Fitting a nanobody to a helical patch on a STAS domain protein

The chemical problem at this site is to cover an oily helical surface, rich in leucine and isoleucine, while accommodating the serines, charged side chains and backbone groups in and around it. The target is a STAS domain-containing protein from Planobispora rosea, and the binder is a nanobody. Every structure and binding effect described here is computed, not measured.

Target sequence: MHRRTSPVRRFAVRSDLTAVVLDAAGVPFCDSVGLSALIGVLKQSQAAHKRLALSGVHGTLARLLALTGLAQAFEIHDDVQQAIQAIQAAGSGA

Starting nanobody: QVQLQESGGGLVQAGGSLRLSCAASGSSIIGKIVGWYRQAPGKQREFVAISAGEITLEAGSVKGRFTISRDNAKNTVYLQMNSLEPEDTAVYYCNVLISDVVYWGQGTQVTVSA

This is the structural model for those sequences.
């Protein structure tokens, strides 16, 4: 089994966790095993009714998402702060 | 030389079902990420369903109605499409990711009439 998953960070939004931000800024390389792992995380977040956002997508991960057309399956932001702001804006827009 | 051939498209009335097939040659799809996508006239190609190992994921617009599956012995991936709606009308494409290269089929037309 390939273990080349990206080193990502997770952010909890408040005590009733409803969102996860995966920060890919420190991930220069991603292959098909890494992409499969990311798809699994997306599946898990949907099953848990949690919002999943990616930040800092670049390098081979960006290329694979573009080539596969899977970029549209993910909420993607330039950096962690923008992802957090987007999540917090949805919660405060009530 | 990896090639994908979609088939099974056609005209169907709303509420009906179709099963699309995507036969791969030139490489095995076992253990590979495979997917179905669609493009309606005037719209961008959109994700429909993917299979990654034992995990499957469907787009929200088709969840509960479409199911991706595969038959490794036939080197073929399927899309079972139930409860079809006119909004499902599109050209459907399959792809596979092999050694960090994505291969696409040429597509099969699905038309759902009201």
């Amino acid at each position: 089994m390939h273990r080349r998953t990206s080193p990502v960070r997770r952010f909890a939004v408040r005590s009733d966790l409803t969102a996860v931000v995966l920060d890919a800024a420190g991930v220069p390389f991603c292959d098909s095993v890494g992409l499969s792992a990311l798809i699994g995380v997306l599946k898990q977040s949907q099953a848990a009714h949690k919002r999943l956002a990616l930040s800092g997508v670049h390098g081979t991960l960006a290329r694979l998402l573009a080539l596969t057309g899977l970029a549209q399956a993910f909420e993607i932001h330039d950096d962690v702060q923008q992802a957090i702001q987007a999540i917090q804006a949805a919660g405060s827009g009530a | 030389q990896v090639q994908l051939q979609e088939s099974g498209g056609g005209l169907v009335q709303a509420g009906g079902s179709l099963r699309l097939s995507c036969a791969a040659s030139g490489s095995s799809i076992i253990g590979k990420i495979v997917g179905w996508y669609r493009q309606a006239p005037g719209k961008q190609r959109e994700f429909v369903a993917i299979s990654a190992g034992e995990i499957t994921l469907e787009a929200g617009s088709v969840k509960g109605r479409f199911t991706i599956s595969r038959d490794n012995a036939k080197n073929t991936v399927y899309l079972q499409m139930n409860s079809l709606e006119p909004e499902d009308t599109a050209v459907y494409y399959c792809n596979v990711l092999i050694s960090d290269v994505v291969y696409w089929g040429q597509g099969t037309q699905v038309t759902v009439s009201a």

Numbering runs sequentially along each chain, without an antibody scheme. Each round mutates the incumbent, the best nanobody so far, and is judged against it.

1. K32D and I33P change neighbouring positions in CDR1. K32 has no steady contact, while I33 lies against the target's L35, S36 and I39. Predicted binding is improved, and the pair enters the incumbent. P33 rests on target S32, which D32 only grazes. In the binder's CDR3, L97 now reaches target L35, and S99 forms a backbone-to-backbone hydrogen bond with target S32. A compact proline may let CDR3 settle closer, though the charge reversal could also contribute.

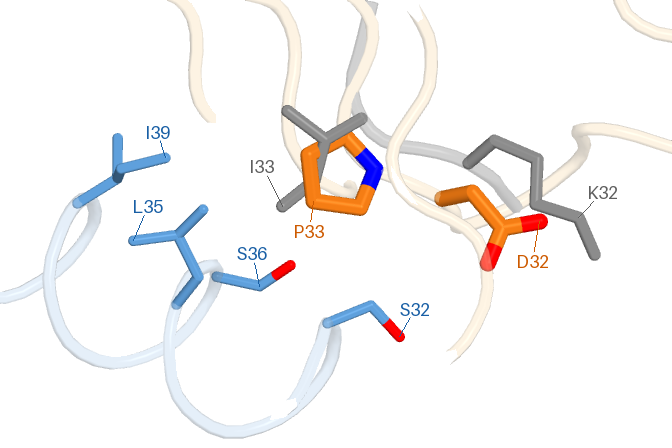
K32D and I33P near target S32, L35, S36 and I39, with old side chains gray, new ones orange and target residues blue. Each close-up shows one of several predicted models, with close polar atoms joined by dashes; the text goes by what most predictions agree on, which may be fewer bonds.

2. A52G removes a CDR2 methyl group that touches target S36 and I39, and V102L lengthens a CDR3 side chain lying on target L67 and T68. This design is much less likely to bind, by the model. L102 keeps the same partners, but G52 only brushes S36. Binder Y37 loses target G69, and binder R45 and N95 lose their hydrogen bonds. Either mutation might shift how the nanobody sits.

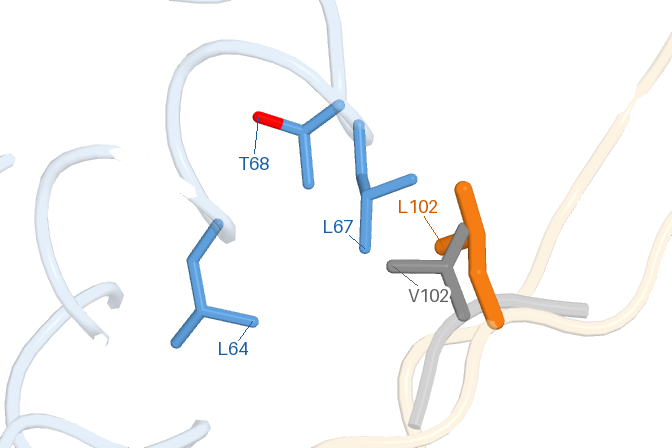
V102L beside target L64, L67 and T68.

3. N95L replaces a CDR3 amide that hydrogen-bonds to the backbone of target T68. Predicted binding is reduced. Leucine touches T68 but cannot make that bond, and the binder's W104 loses its contact with T68 too. The position seems to need a polar partner for the target's backbone.

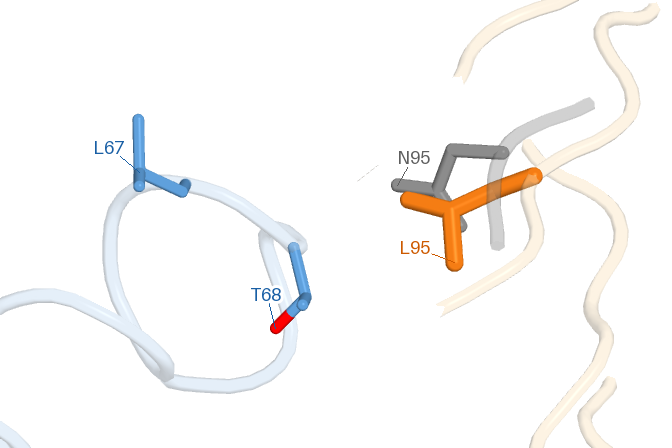
N95L next to target L67 and T68.

4. P33H exchanges the proline on target S32, and T56K alters a CDR2 residue whose backbone bonds to target K43. Predicted binding is sharply reduced. K56 keeps that bond, and H33 touches target S32, L35 and S36, hydrogen-bonding to both serines. However, the CDR3 contacts gained in round 1 disappear. Histidine may crowd CDR3 out, and a lysine near K43 may add repulsion.

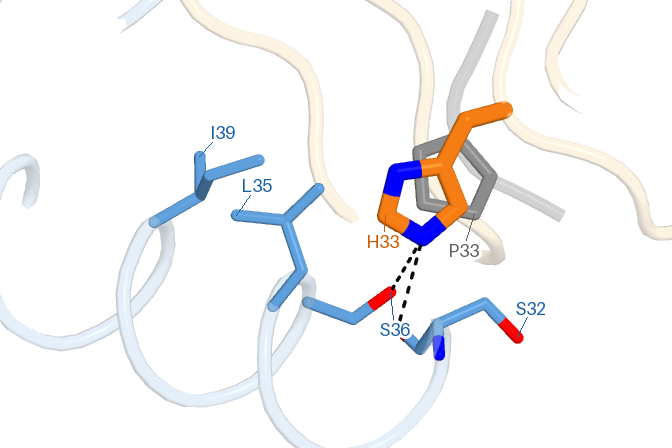
P33H among target S32, L35, S36 and I39.

5. V34M changes a CDR1 residue with no steady contact, and I55L rearranges a CDR2 side chain lying on target G40 and K43. By the model, the result is less likely to bind. M34 makes no lasting contact either, L55 only skims target S36 and G40, and binder N95 and W104 lose their contacts with target T68. Leucine may fit poorly, or methionine may disturb the nanobody internally.

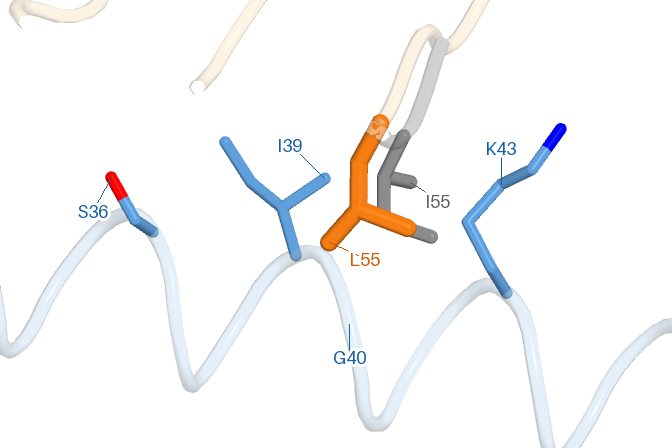
I55L with target S36, I39, G40 and K43.

6. G31I adds a side chain at a CDR1 position that makes no steady contact, while P33W replaces the proline on target S32. Predicted binding is reduced. I31 finds no partner. W33 spreads over target L35, S36, T68 and L70, but binder I50 loses target I39. The indole may displace existing packing, although losing glycine's flexibility could matter too.

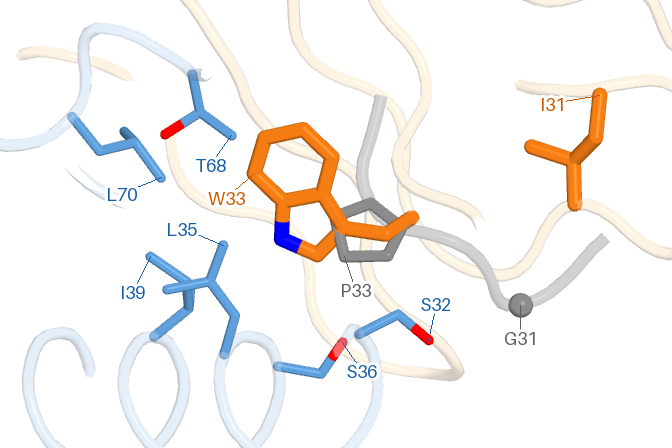
G31I and P33W, shown with target S32, L35, S36, I39, T68 and L70.

7. L97N puts an amide in CDR3 where leucine touches target S32, L35 and L64. The nanobody becomes far less likely to bind, by the model. N97 retains S32 and L35 but loses L64. Since the two side chains are similar in size, the likely cost is placing a polar group against the target's leucines.

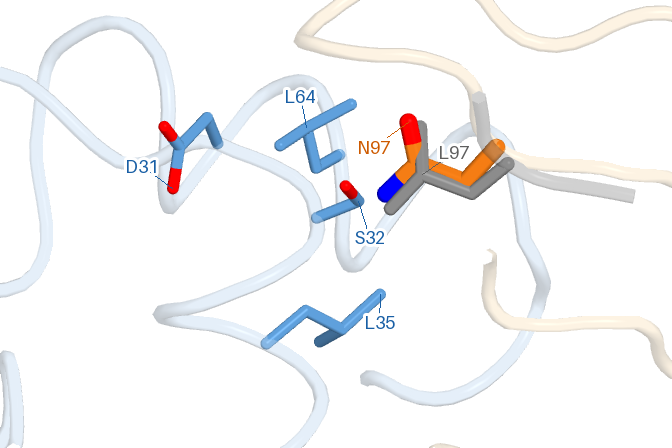
L97N facing target D31, S32, L35 and L64.

8. S99A removes the hydroxyl from a CDR3 residue that hydrogen-bonds to target S32 through its backbone. Predicted binding is essentially unchanged, and the incumbent stays. A99 preserves the backbone-to-backbone bond, though the bond to the S32 side chain goes. The hydroxyl of binder S99 appears dispensable.

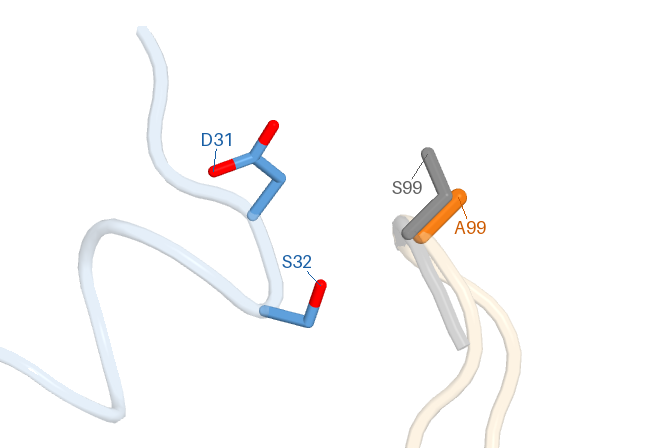
S99A beside target D31 and S32.

9. P33E and S99M alter two residues that both meet target S32, the proline by packing and the serine by hydrogen bonding. Predicted binding is greatly reduced. E33 touches S32 and bonds to target S36, but M99 has no steady contact, and binder W104 loses target T68. A charge beside the oily patch may be costly, as may the lost backbone pairing; the two cannot be separated here.

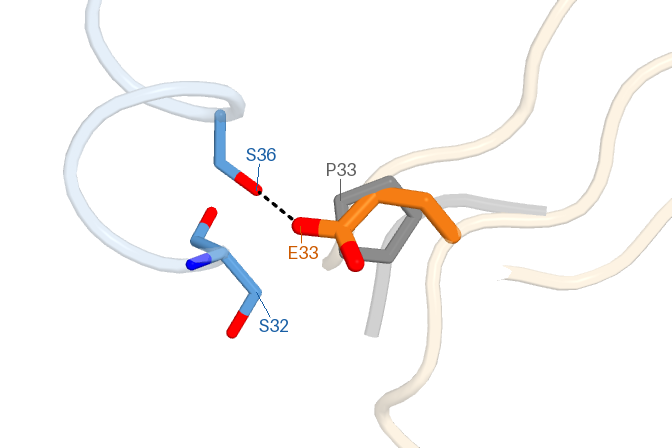
P33E near target S32 and S36.

10. D100I replaces a CDR3 aspartate whose backbone hydrogen-bonds to target R63. The design is more likely to bind, by the model, and becomes the incumbent. I100 gives up that bond and lies against F29 and D31 in a target loop. It probably gains by covering the phenylalanine and by removing a negative charge near D31.

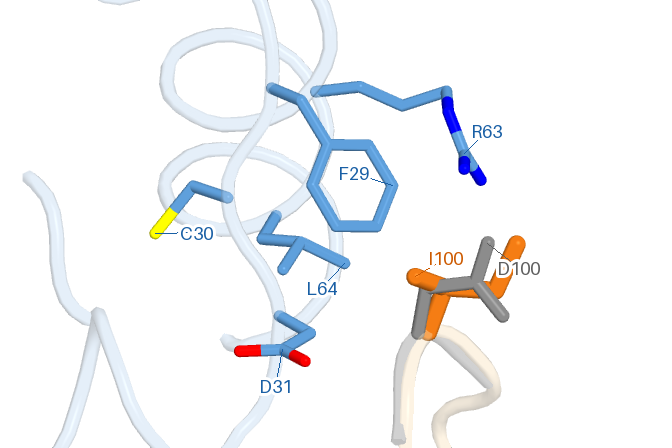
D100I with target F29, C30, D31, R63 and L64.

11. I55V and I100V each trim an isoleucine, the first on target G40 and K43, the second on target F29 and D31. Predicted binding is about the same, so neither is kept. Both valines hold the same partners, suggesting that a shorter branched side chain suffices at each place.

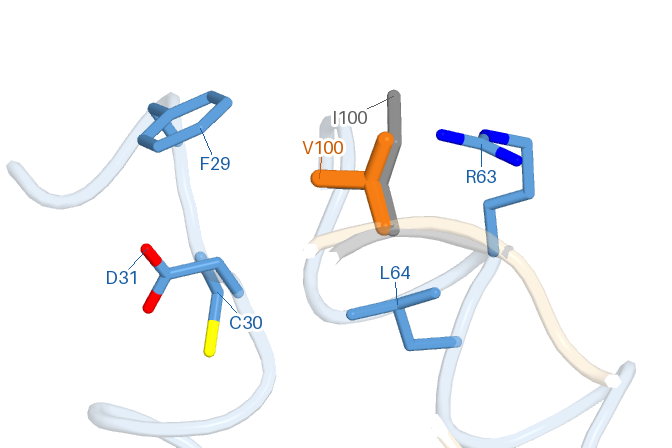
I100V against target F29, C30, D31, R63 and L64.

12. I30R introduces a charge at a CDR1 position with no steady target contact. This leaves predicted binding effectively unchanged, and the incumbent stands. R30 also stays clear of the target, which probably explains the tolerance. Binder A52 loses target I39 without evident cost.

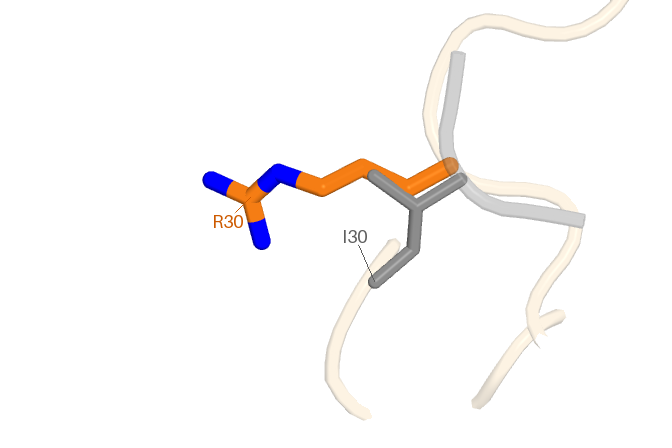
I30R, with no target residue close enough to be drawn.

13. I50V shortens a CDR2 side chain on target I39 and L70, and S99Y puts a ring on the residue bonded to target S32. Predicted binding is improved, and both mutations pass into the incumbent. V50 keeps its partners. Y99 retains the backbone bonds to S32 while covering target F29 and D31, and binder P33 gains target S36. Aromatic packing beside F29 is an attractive explanation, but the valine may share the credit.

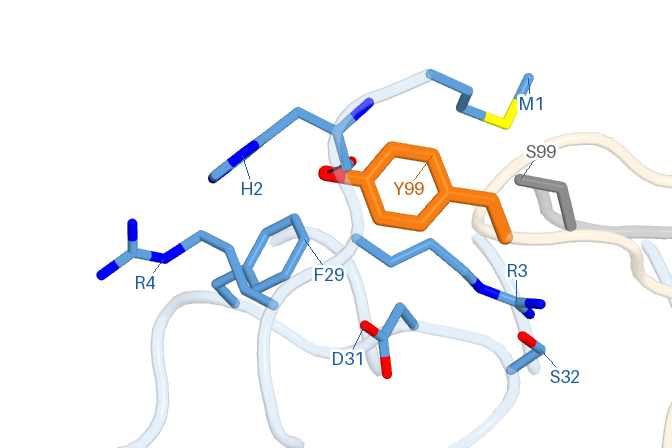
S99Y near target F29, D31 and S32, with target residues M1 to R4 also drawn.

14. P33F, on its own, replaces the proline now touching target S32 and S36. By the model, this design is much less likely to bind. F33 reaches target L35, T68 and L70 instead. In the binder's framework, Y37 loses target G69, and R45 and F47 lose their backbone bonds to target Q72. The ring seems to wedge into the interface and unseat the framework.

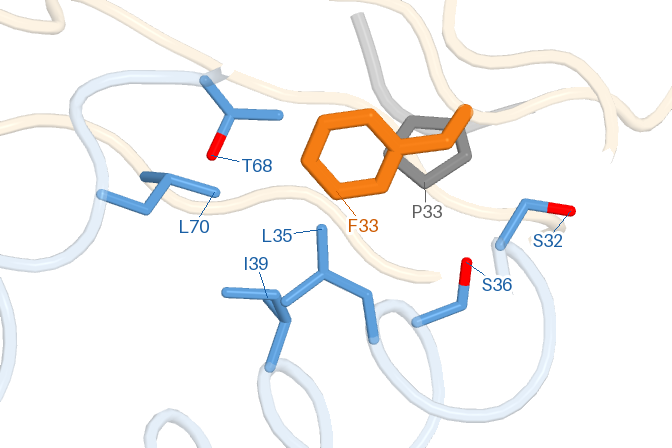
P33F among target S32, L35, S36, I39, T68 and L70.

15. T56S removes a methyl group from the CDR2 residue whose backbone bonds to target K43. Predicted binding is unchanged in practice, and threonine stays. S56 makes the same bond, as one would expect of a main-chain interaction.

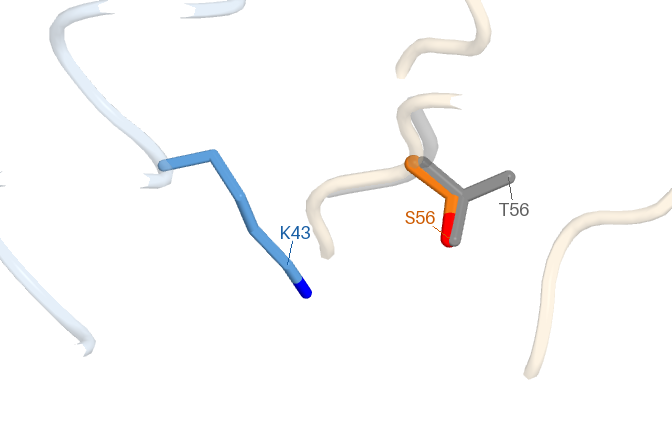
T56S next to target K43.

16. I55V, this time alone, shortens the side chain on target G40 and K43. The design is about as likely to bind as the incumbent, by the model, and is not adopted. V55 keeps both partners and also touches target I39, so isoleucine's extra carbon appears to offer little.

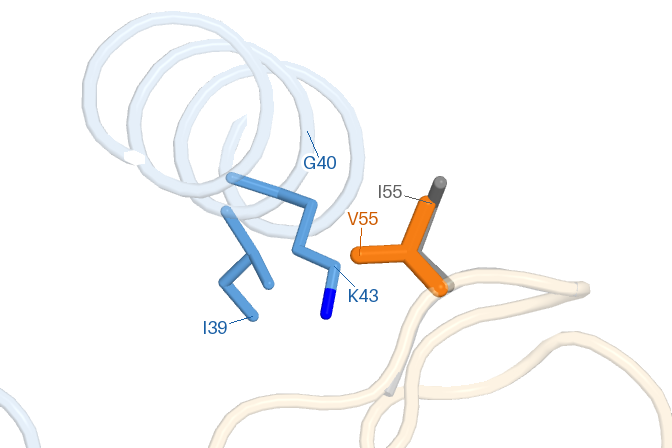
I55V with target I39, G40 and K43.

17. I55Y and L57Y place rings in CDR2, where I55 meets target G40 and K43, and L57 meets target I39, L42 and K43. Predicted binding is roughly unchanged, and the incumbent remains. Y55 adds packing and a hydrogen bond with target Q44. Y57 keeps L42 and reaches target Q46 but leaves I39 and K43, while binder T56 loses its bond to K43. The gains and losses plausibly cancel.

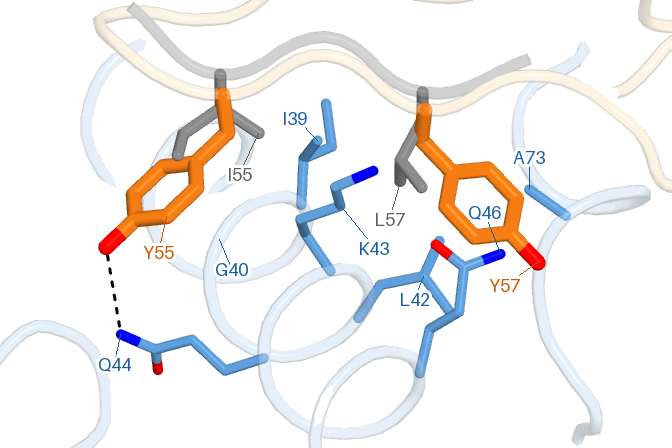
I55Y and L57Y along target I39, G40, L42, K43, Q44 and Q46.

The best design is the one from round 13, carrying K32D, I33P, I50V, S99Y and D100I. Its interface is confidently modelled, and its predicted binding is greatly improved over the start.

Final nanobody: QVQLQESGGGLVQAGGSLRLSCAASGSSIIGDPVGWYRQAPGKQREFVAVSAGEITLEAGSVKGRFTISRDNAKNTVYLQMNSLEPEDTAVYYCNVLIYIVVYWGQGTQVTVSA

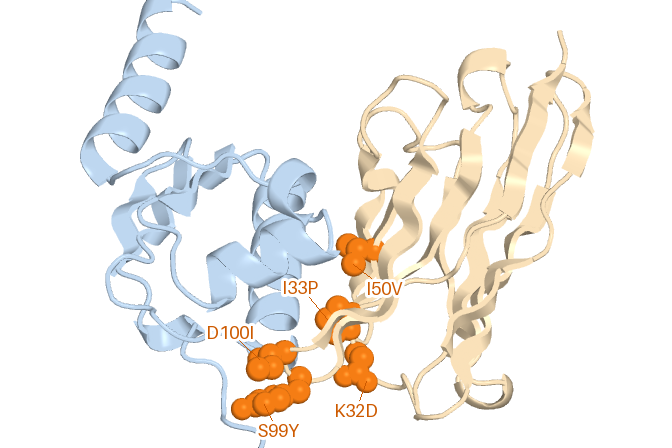
The final complex, with the target pale blue, the binder pale orange and side chains that differ from the start as orange spheres.

For this target, the predictions favor hydrophobic CDR3 side chains anchored by backbone hydrogen bonds. Binder position 97 wants leucine against target L35 and L64, and position 100 wants isoleucine or valine against target F29. Tyrosine at 99 covers the same loop while keeping its backbone paired with target S32. Position 95 favors asparagine, bonded to the backbone of target T68.

At binder position 33 the predictions favor compact proline. In CDR2, the best design covers the helix around target I39 with V50, A52, I55 and L57, and it tolerates valine at 55 and serine at 56. Its framework residues Y37, R45, F47 and W104 hold the target stretch from L67 to A73, and losses there often accompany reduced predicted binding. The changes to avoid are a polar group at 97, loss of the hydrogen bond at 95, and bulk at 33, where extra local contacts repeatedly come with losses elsewhere.